# A nanobody interface with motility protein B

How can a binder cover a surface that mixes hydrocarbon side chains, backbone amides and charges? Burying nonpolar atoms is generally favorable, but polar groups that lose their water need new partners. The OmpA-like domain of motility protein B from Escherichia coli O157:H7 poses this problem at a site spanning a strand, helices and loops.

Target sequence: LRIQIIDSQNRPMFRTGSADVEPYMRDILRAIAPVLNGIPNRISLSGHTDDFPYASGEKGYSNWELSADRANASRRELMVGGLDSGKVLRVVGMAATMRLSDRGPDDAVNRRISLLVLNKQ

Starting nanobody: EVQLVESGGGVVQPGGSLRLSCAASGFTFSDYVMYWYRQAAGIERELIAAIRTSGGTRYVDSVKGRFTISRDNSENTMYLQMNSLRAEDTGLYYCARLDFTRGGGIYITFGISWGQGTLVTVSS

All structures and outcomes here are computed predictions, and none has been checked by experiment. Each candidate is made from, and compared with, the best design so far, called the template. Residues are numbered sequentially along each chain, without an antibody numbering scheme. Target residues are always labelled as such, and all others belong to the nanobody.

## CDR3 and CDR2 at the target strand and helices

What does F110L, a smaller hydrophobic side chain in CDR3, do to binding?

Result: The candidate is predicted to bind more weakly. F110 lies against target I3, I5, I28 and I32, and its backbone hydrogen bonds with target I6 and S8. Leucine loses the contact with target I5 and the bond to target I6, suggesting that it fills this hydrophobic patch less well.

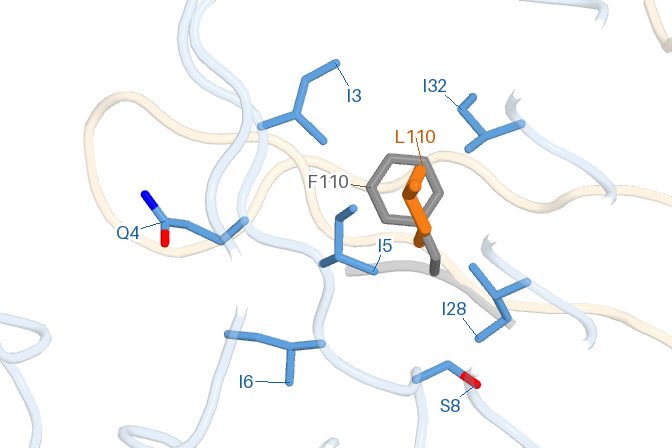
F110L near target I3, I5, I28 and I32, with the old side chain gray, the new one orange and target residues blue. Throughout, dashed lines are the polar contacts of just the one model drawn; the description keeps to bonds found in a majority of the models.

What about F110Y together with R58W in CDR2?

Result: The pair ranks worse. In the template, R58 forms a salt bridge with target D84 and a hydrogen bond to the backbone of target G82. The candidate cannot be placed reliably on the target, so its contacts are unknown. Burying a tyrosine hydroxyl among isoleucines could be costly, but either mutation may be responsible.

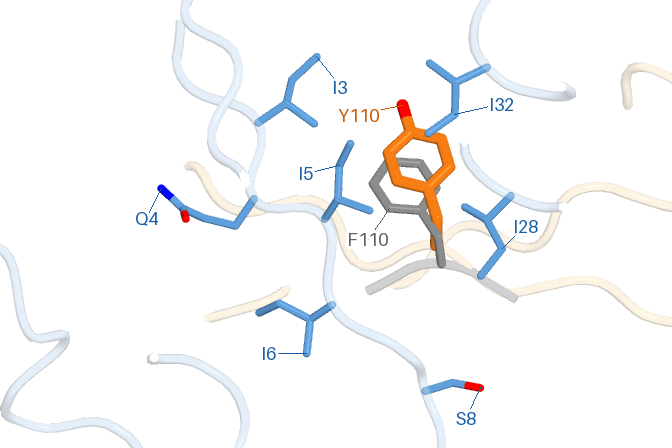
F110Y beside target I3, I5, I28 and I32.

How does G104Y, which adds a ring to CDR3, fare?

Result: It brings a slight predicted loss. Glycine only grazes target D102, whereas tyrosine rests against it. Meanwhile Y107 loses its contacts with target D102 and I6, so the new interaction may come at a neighbor's expense.

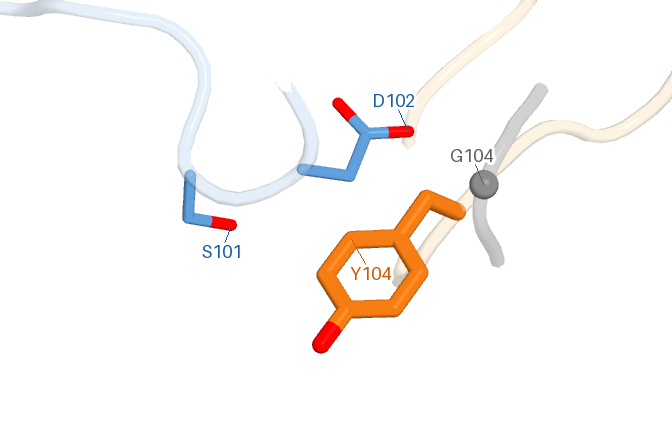
G104Y near target S101 and D102, with the old binder laid onto the new pose.

What happens when I112W enlarges a side chain late in CDR3?

Result: The candidate ranks far worse. I112 sits against target D27 and I28, and the tryptophan variant yields no dependable binding arrangement. The indole ring is probably too bulky for the space beside this helix.

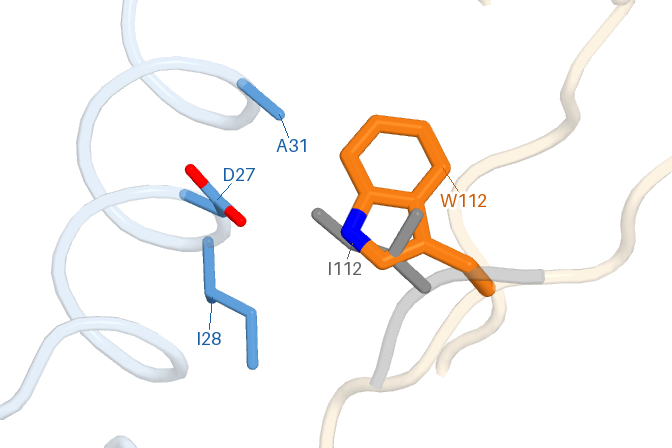
I112W beside target D27, I28 and A31.

What is the effect of placing a negative charge in CDR3 with I106E?

Result: It is predicted to improve binding, and the candidate becomes the template. I106 has no stable target contact, while glutamate brushes target R2, I3 and Q4. Elsewhere, I108 gains backbone pairing with target Q4 and E44 gains a salt bridge with target R30, though F110 loses target I3. An acid plausibly suits the neighborhood of target R2 better than an unpartnered hydrophobic group.

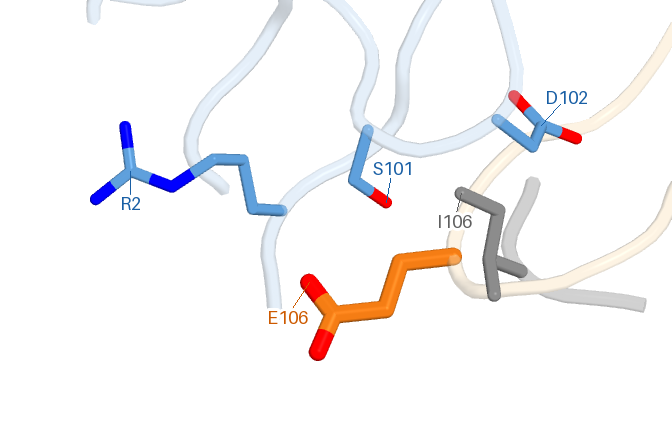
I106E with target R2, S101 and D102.

How does the interface respond to G111M?

Result: The predicted loss is large. Glycine lightly meets target S8 and I28. Methionine presses against target S8, while I108 loses its backbone pairing with target Q4 and Y107 loses target D102. A long side chain here may force the loop out of position.

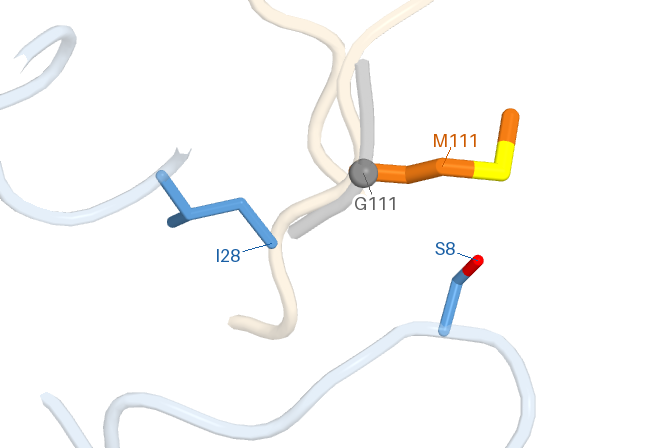
G111M beside target S8 and I28.

What follows from combining L98F and G104H, both in CDR3?

Result: The combination is expected to reduce affinity sharply. In the template, L98 nestles against target A31 and I32, and G104 skims target D102. No trustworthy complex emerges for the candidate. Crowding by phenylalanine is plausible, but its effect cannot be separated from that of histidine.

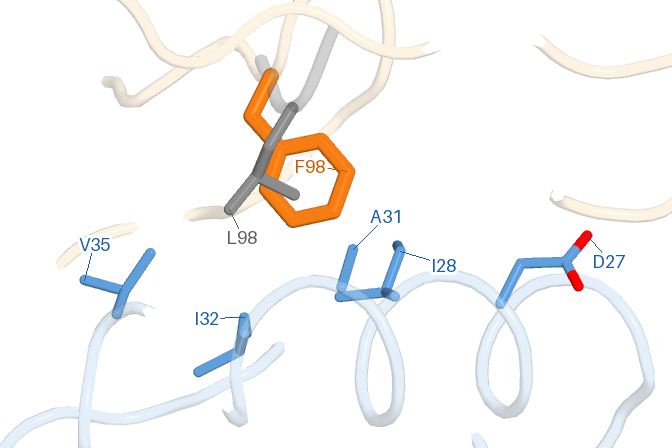
L98F near target I28, A31, I32 and V35.

And F110K with I112F?

Result: This candidate ranks far worse. The template's F110 covers target I5, I28 and I32, with I112 alongside at target D27 and I28. The new contacts are too uncertain to describe. Lysine would bring a charge into a nonpolar patch and phenylalanine might crowd the helix, so both could contribute.

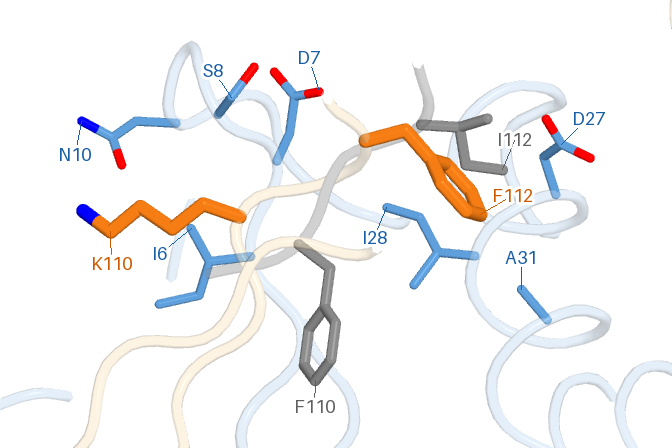
F110K and I112F with target I6, S8, D27 and I28.

What does T109I do by exchanging a small polar side chain for a hydrophobic one?

Result: The candidate is predicted to bind more tightly and becomes the template. T109 touches target I6 and S8. With isoleucine the binder shifts: I109 reaches target I3, I5 and I32, and its backbone pairs with target Q4 and I6. It takes over much of the patch formerly covered by F110, which now lies against target I6, while R58 moves against target P34 and N37. Isoleucine favors extended backbones, so it may suit both strand pairing and hydrophobic burial.

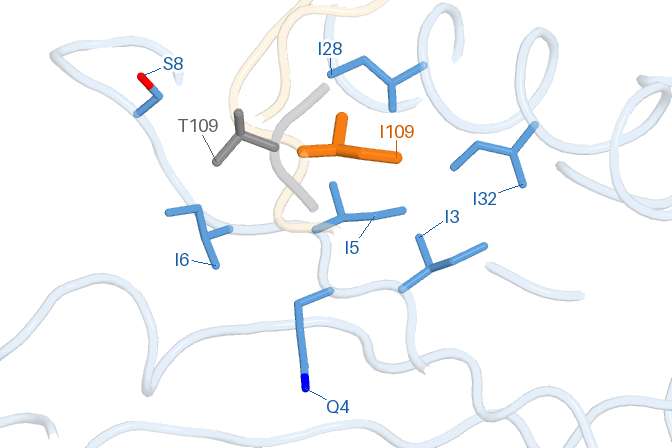
T109I among target I3, Q4, I5, I6 and I32.

## The rim of the interface

Does T101Y in CDR3 make a difference?

Result: Predicted binding is essentially unchanged, and the mutation is not kept. Neither side chain holds a lasting contact with the target, so the ring apparently has nothing to engage.

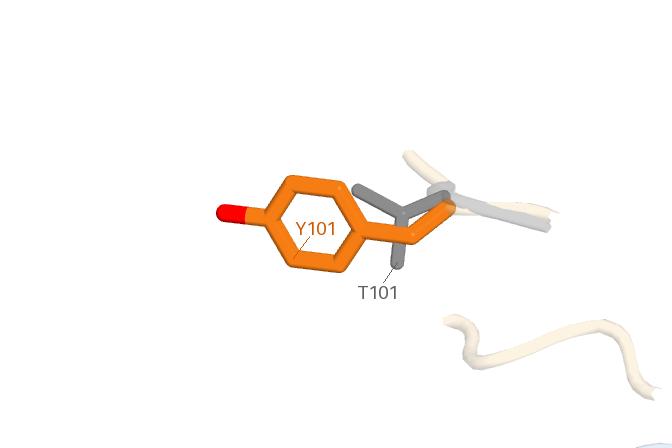
T101Y, with no target residue close enough to be drawn.

What about S54D and R58K in CDR2?

Result: The candidate ranks about level with the template, which stays. Position 54 has no steady partner in either form. Lysine gives up arginine's contacts with target P34 and N37, while E106 gains contact with target R2 and the I112 backbone bonds to target R11. These changes may be minor or may offset each other.

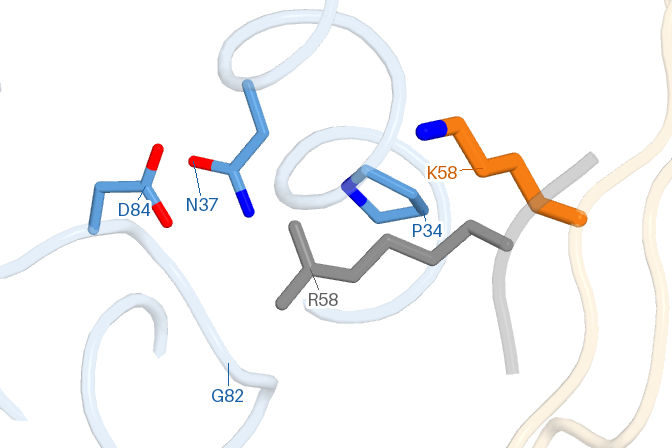
R58K near target P34, N37, G82 and D84.

## CDR1 and the paired strand of CDR3

How do Y35I in CDR1 and I109V in CDR3 fare together?

Result: They are predicted to impair binding greatly. I35 still touches target A31 but lacks tyrosine's hydrogen bond to that residue's backbone. V109 keeps the strand pairing but loses target I3, and L98 loses target I28 and A31. This candidate alone cannot apportion the loss between the mutations.

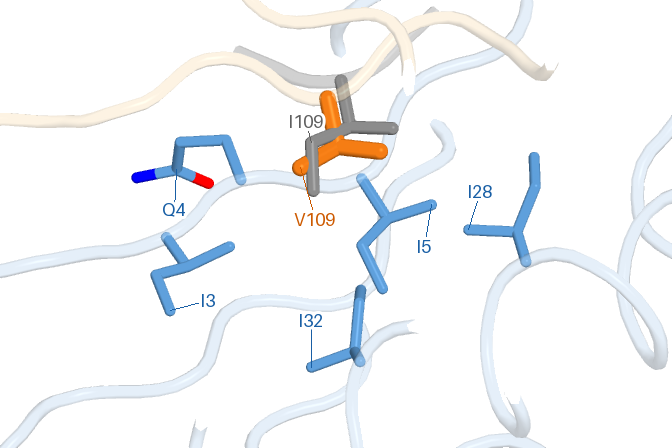
I109V, as modelled alongside Y35I, near target I3, I5 and I32.

What does F110Y do on its own in the present template?

Result: There is no appreciable predicted change, and F110 stays. Either ring rests against target I6. Position 110 now lies outside the main hydrophobic patch, which may explain why a hydroxyl is tolerated, although the earlier tyrosine candidate also carries R58W.

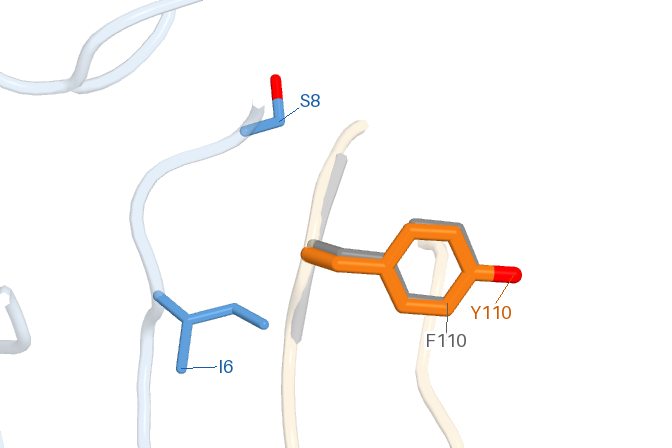
F110Y beside target I6 and S8.

What happens when I108T makes a strand residue smaller and more polar?

Result: The ranking is about the same, so I108 remains. Isoleucine contacts target Q4 and I6, and threonine retains only the latter. A full-sized hydrophobic side chain seems dispensable here.

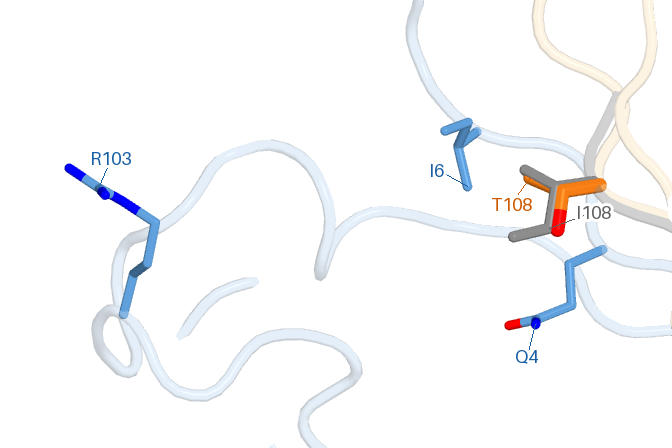
I108T with target Q4, I6 and R103.

And I109V by itself?

Result: Expected affinity holds roughly steady, and the template keeps I109. Valine preserves the backbone bonds to target Q4 and I6 and the contact with target I5, but no longer reaches target I3 or I32. The large predicted loss for Y35I with I109V therefore points to Y35I, alone or in combination, and plausibly to its missing hydrogen bond.

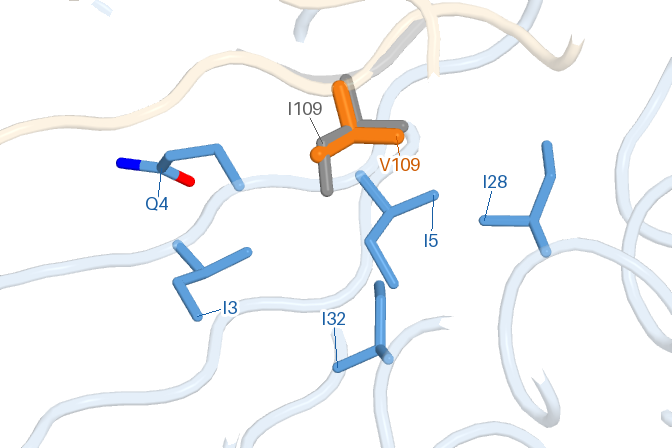
I109V near target I3, Q4, I5 and I32.

## CDR2 and the flanks of the CDR3 strand

What comes of pairing R58W with G103R?

Result: The pair is expected to enhance affinity, and both mutations enter the template. W58 lies against target P34, giving up arginine's contact with target N37. R103 forms a salt bridge with target D102, where glycine has no steady partner. E106 also gains a salt bridge with target R2, and R52 bonds to the backbone of target P34, though G105 loses its backbone pairing with target R2. Charge matching and a ring against proline could both help, but neither mutation is tested alone.

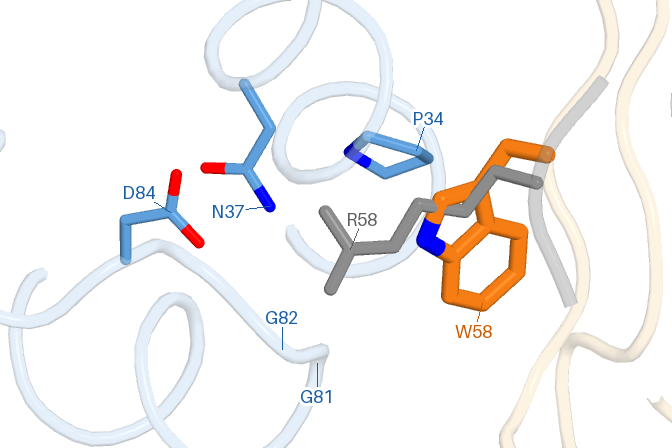
R58W near target P34, N37, G81 and D84.

How does the flexible side chain of I108M fit?

Result: The mutation is predicted to be neutral and is not carried forward. Methionine touches target Q4 and I6 just as isoleucine does. Together with the threonine variant, this suggests a permissive position.

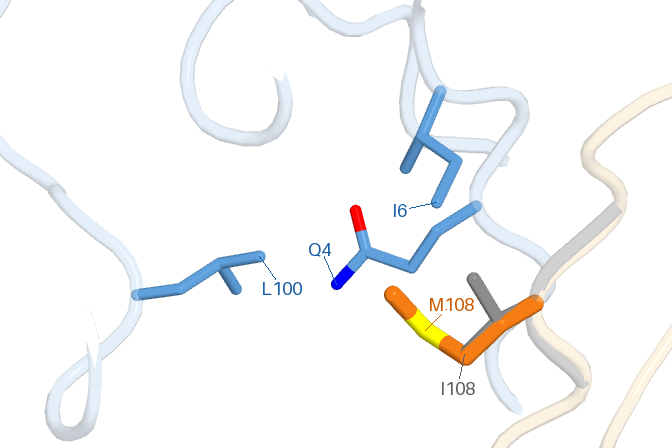
I108M beside target Q4, I6 and L100.

What if CDR2 takes both R52I and W58Q?

Result: The candidate ranks about equal, leaving the template unchanged. I52 loses arginine's hydrogen bond to the backbone of target P34 and only skims target P34 and G38. Q58 stays against target P34 and adds hydrogen bonds to target N37 and the backbone of target G81. These may compensate, and tryptophan appears not to be essential.

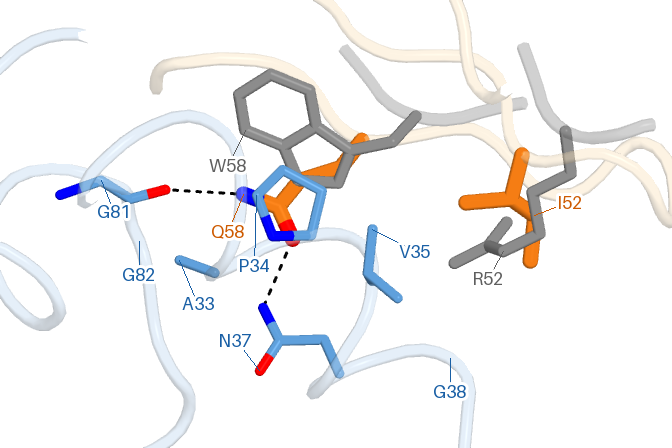
W58Q and R52I near target P34, N37, G38 and G81.

What is the effect of trimming a methyl group with I112V?

Result: The candidate is predicted to bind more weakly and is set aside. Both residues contact target Y24 and I28 and use their backbone to hydrogen bond with target Y24, so the local contacts do not explain the loss. Farther away, E44 loses its salt bridge with target R30 and L47 leaves target P34. R45 gains a salt bridge with target D27 but nears the like charge of target R11. The framework may settle less favorably.

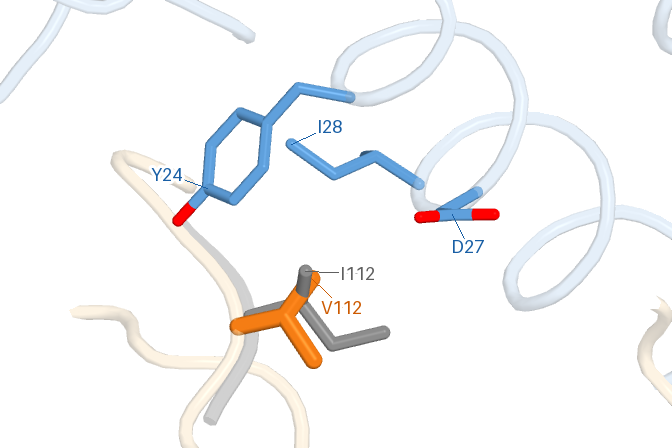
I112V beside target Y24, D27 and I28.

## The interface as a whole

The best design carries G103R, I106E, T109I and R58W. It ranks far better than the starting nanobody, and its interface is predicted with confidence.

Final sequence: EVQLVESGGGVVQPGGSLRLSCAASGFTFSDYVMYWYRQAAGIERELIAAIRTSGGTWYVDSVKGRFTISRDNSENTMYLQMNSLRAEDTGLYYCARLDFTRRGGEYIIFGISWGQGTLVTVSS

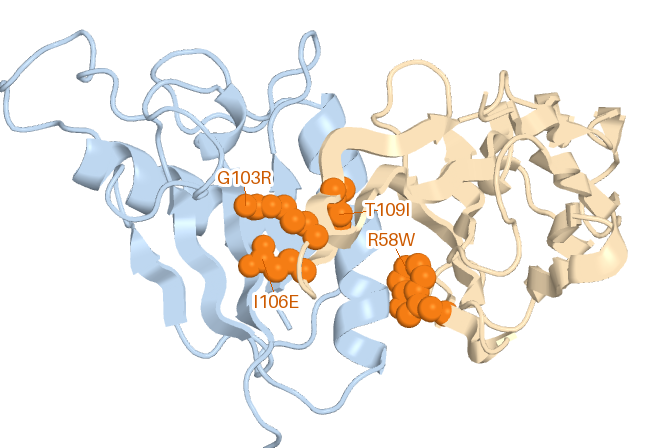
The whole final complex, with the target pale blue, the binder pale orange and side chains that differ from the start as orange spheres.

The predictions favor a CDR3 that runs along the target strand, with the backbones of Y107 and I109 pairing with target R2, Q4 and I6. Position 109 suits a branched hydrophobic residue facing target I3, I5 and I32, with valine about as good as isoleucine. Along the helical surface, they favor isoleucine at 112 and, on the less direct evidence of paired mutations, leucine at 98 and a hydrogen-bonding tyrosine at 35.

Around this core, the favored design matches charges: E106 with target R2, R103 with target D102, and E44 with target R26 and R30. Positions 58, 101 and 108 allow some variety, and 110 accepts phenylalanine or tyrosine once I109 occupies the hydrophobic patch. The predictions argue against bulky replacements for G111 and, less strongly, G104, against enlarging or shrinking I112, and against pairs of mutations that put charge into the hydrophobic patch or remove the Y35 hydrogen bond.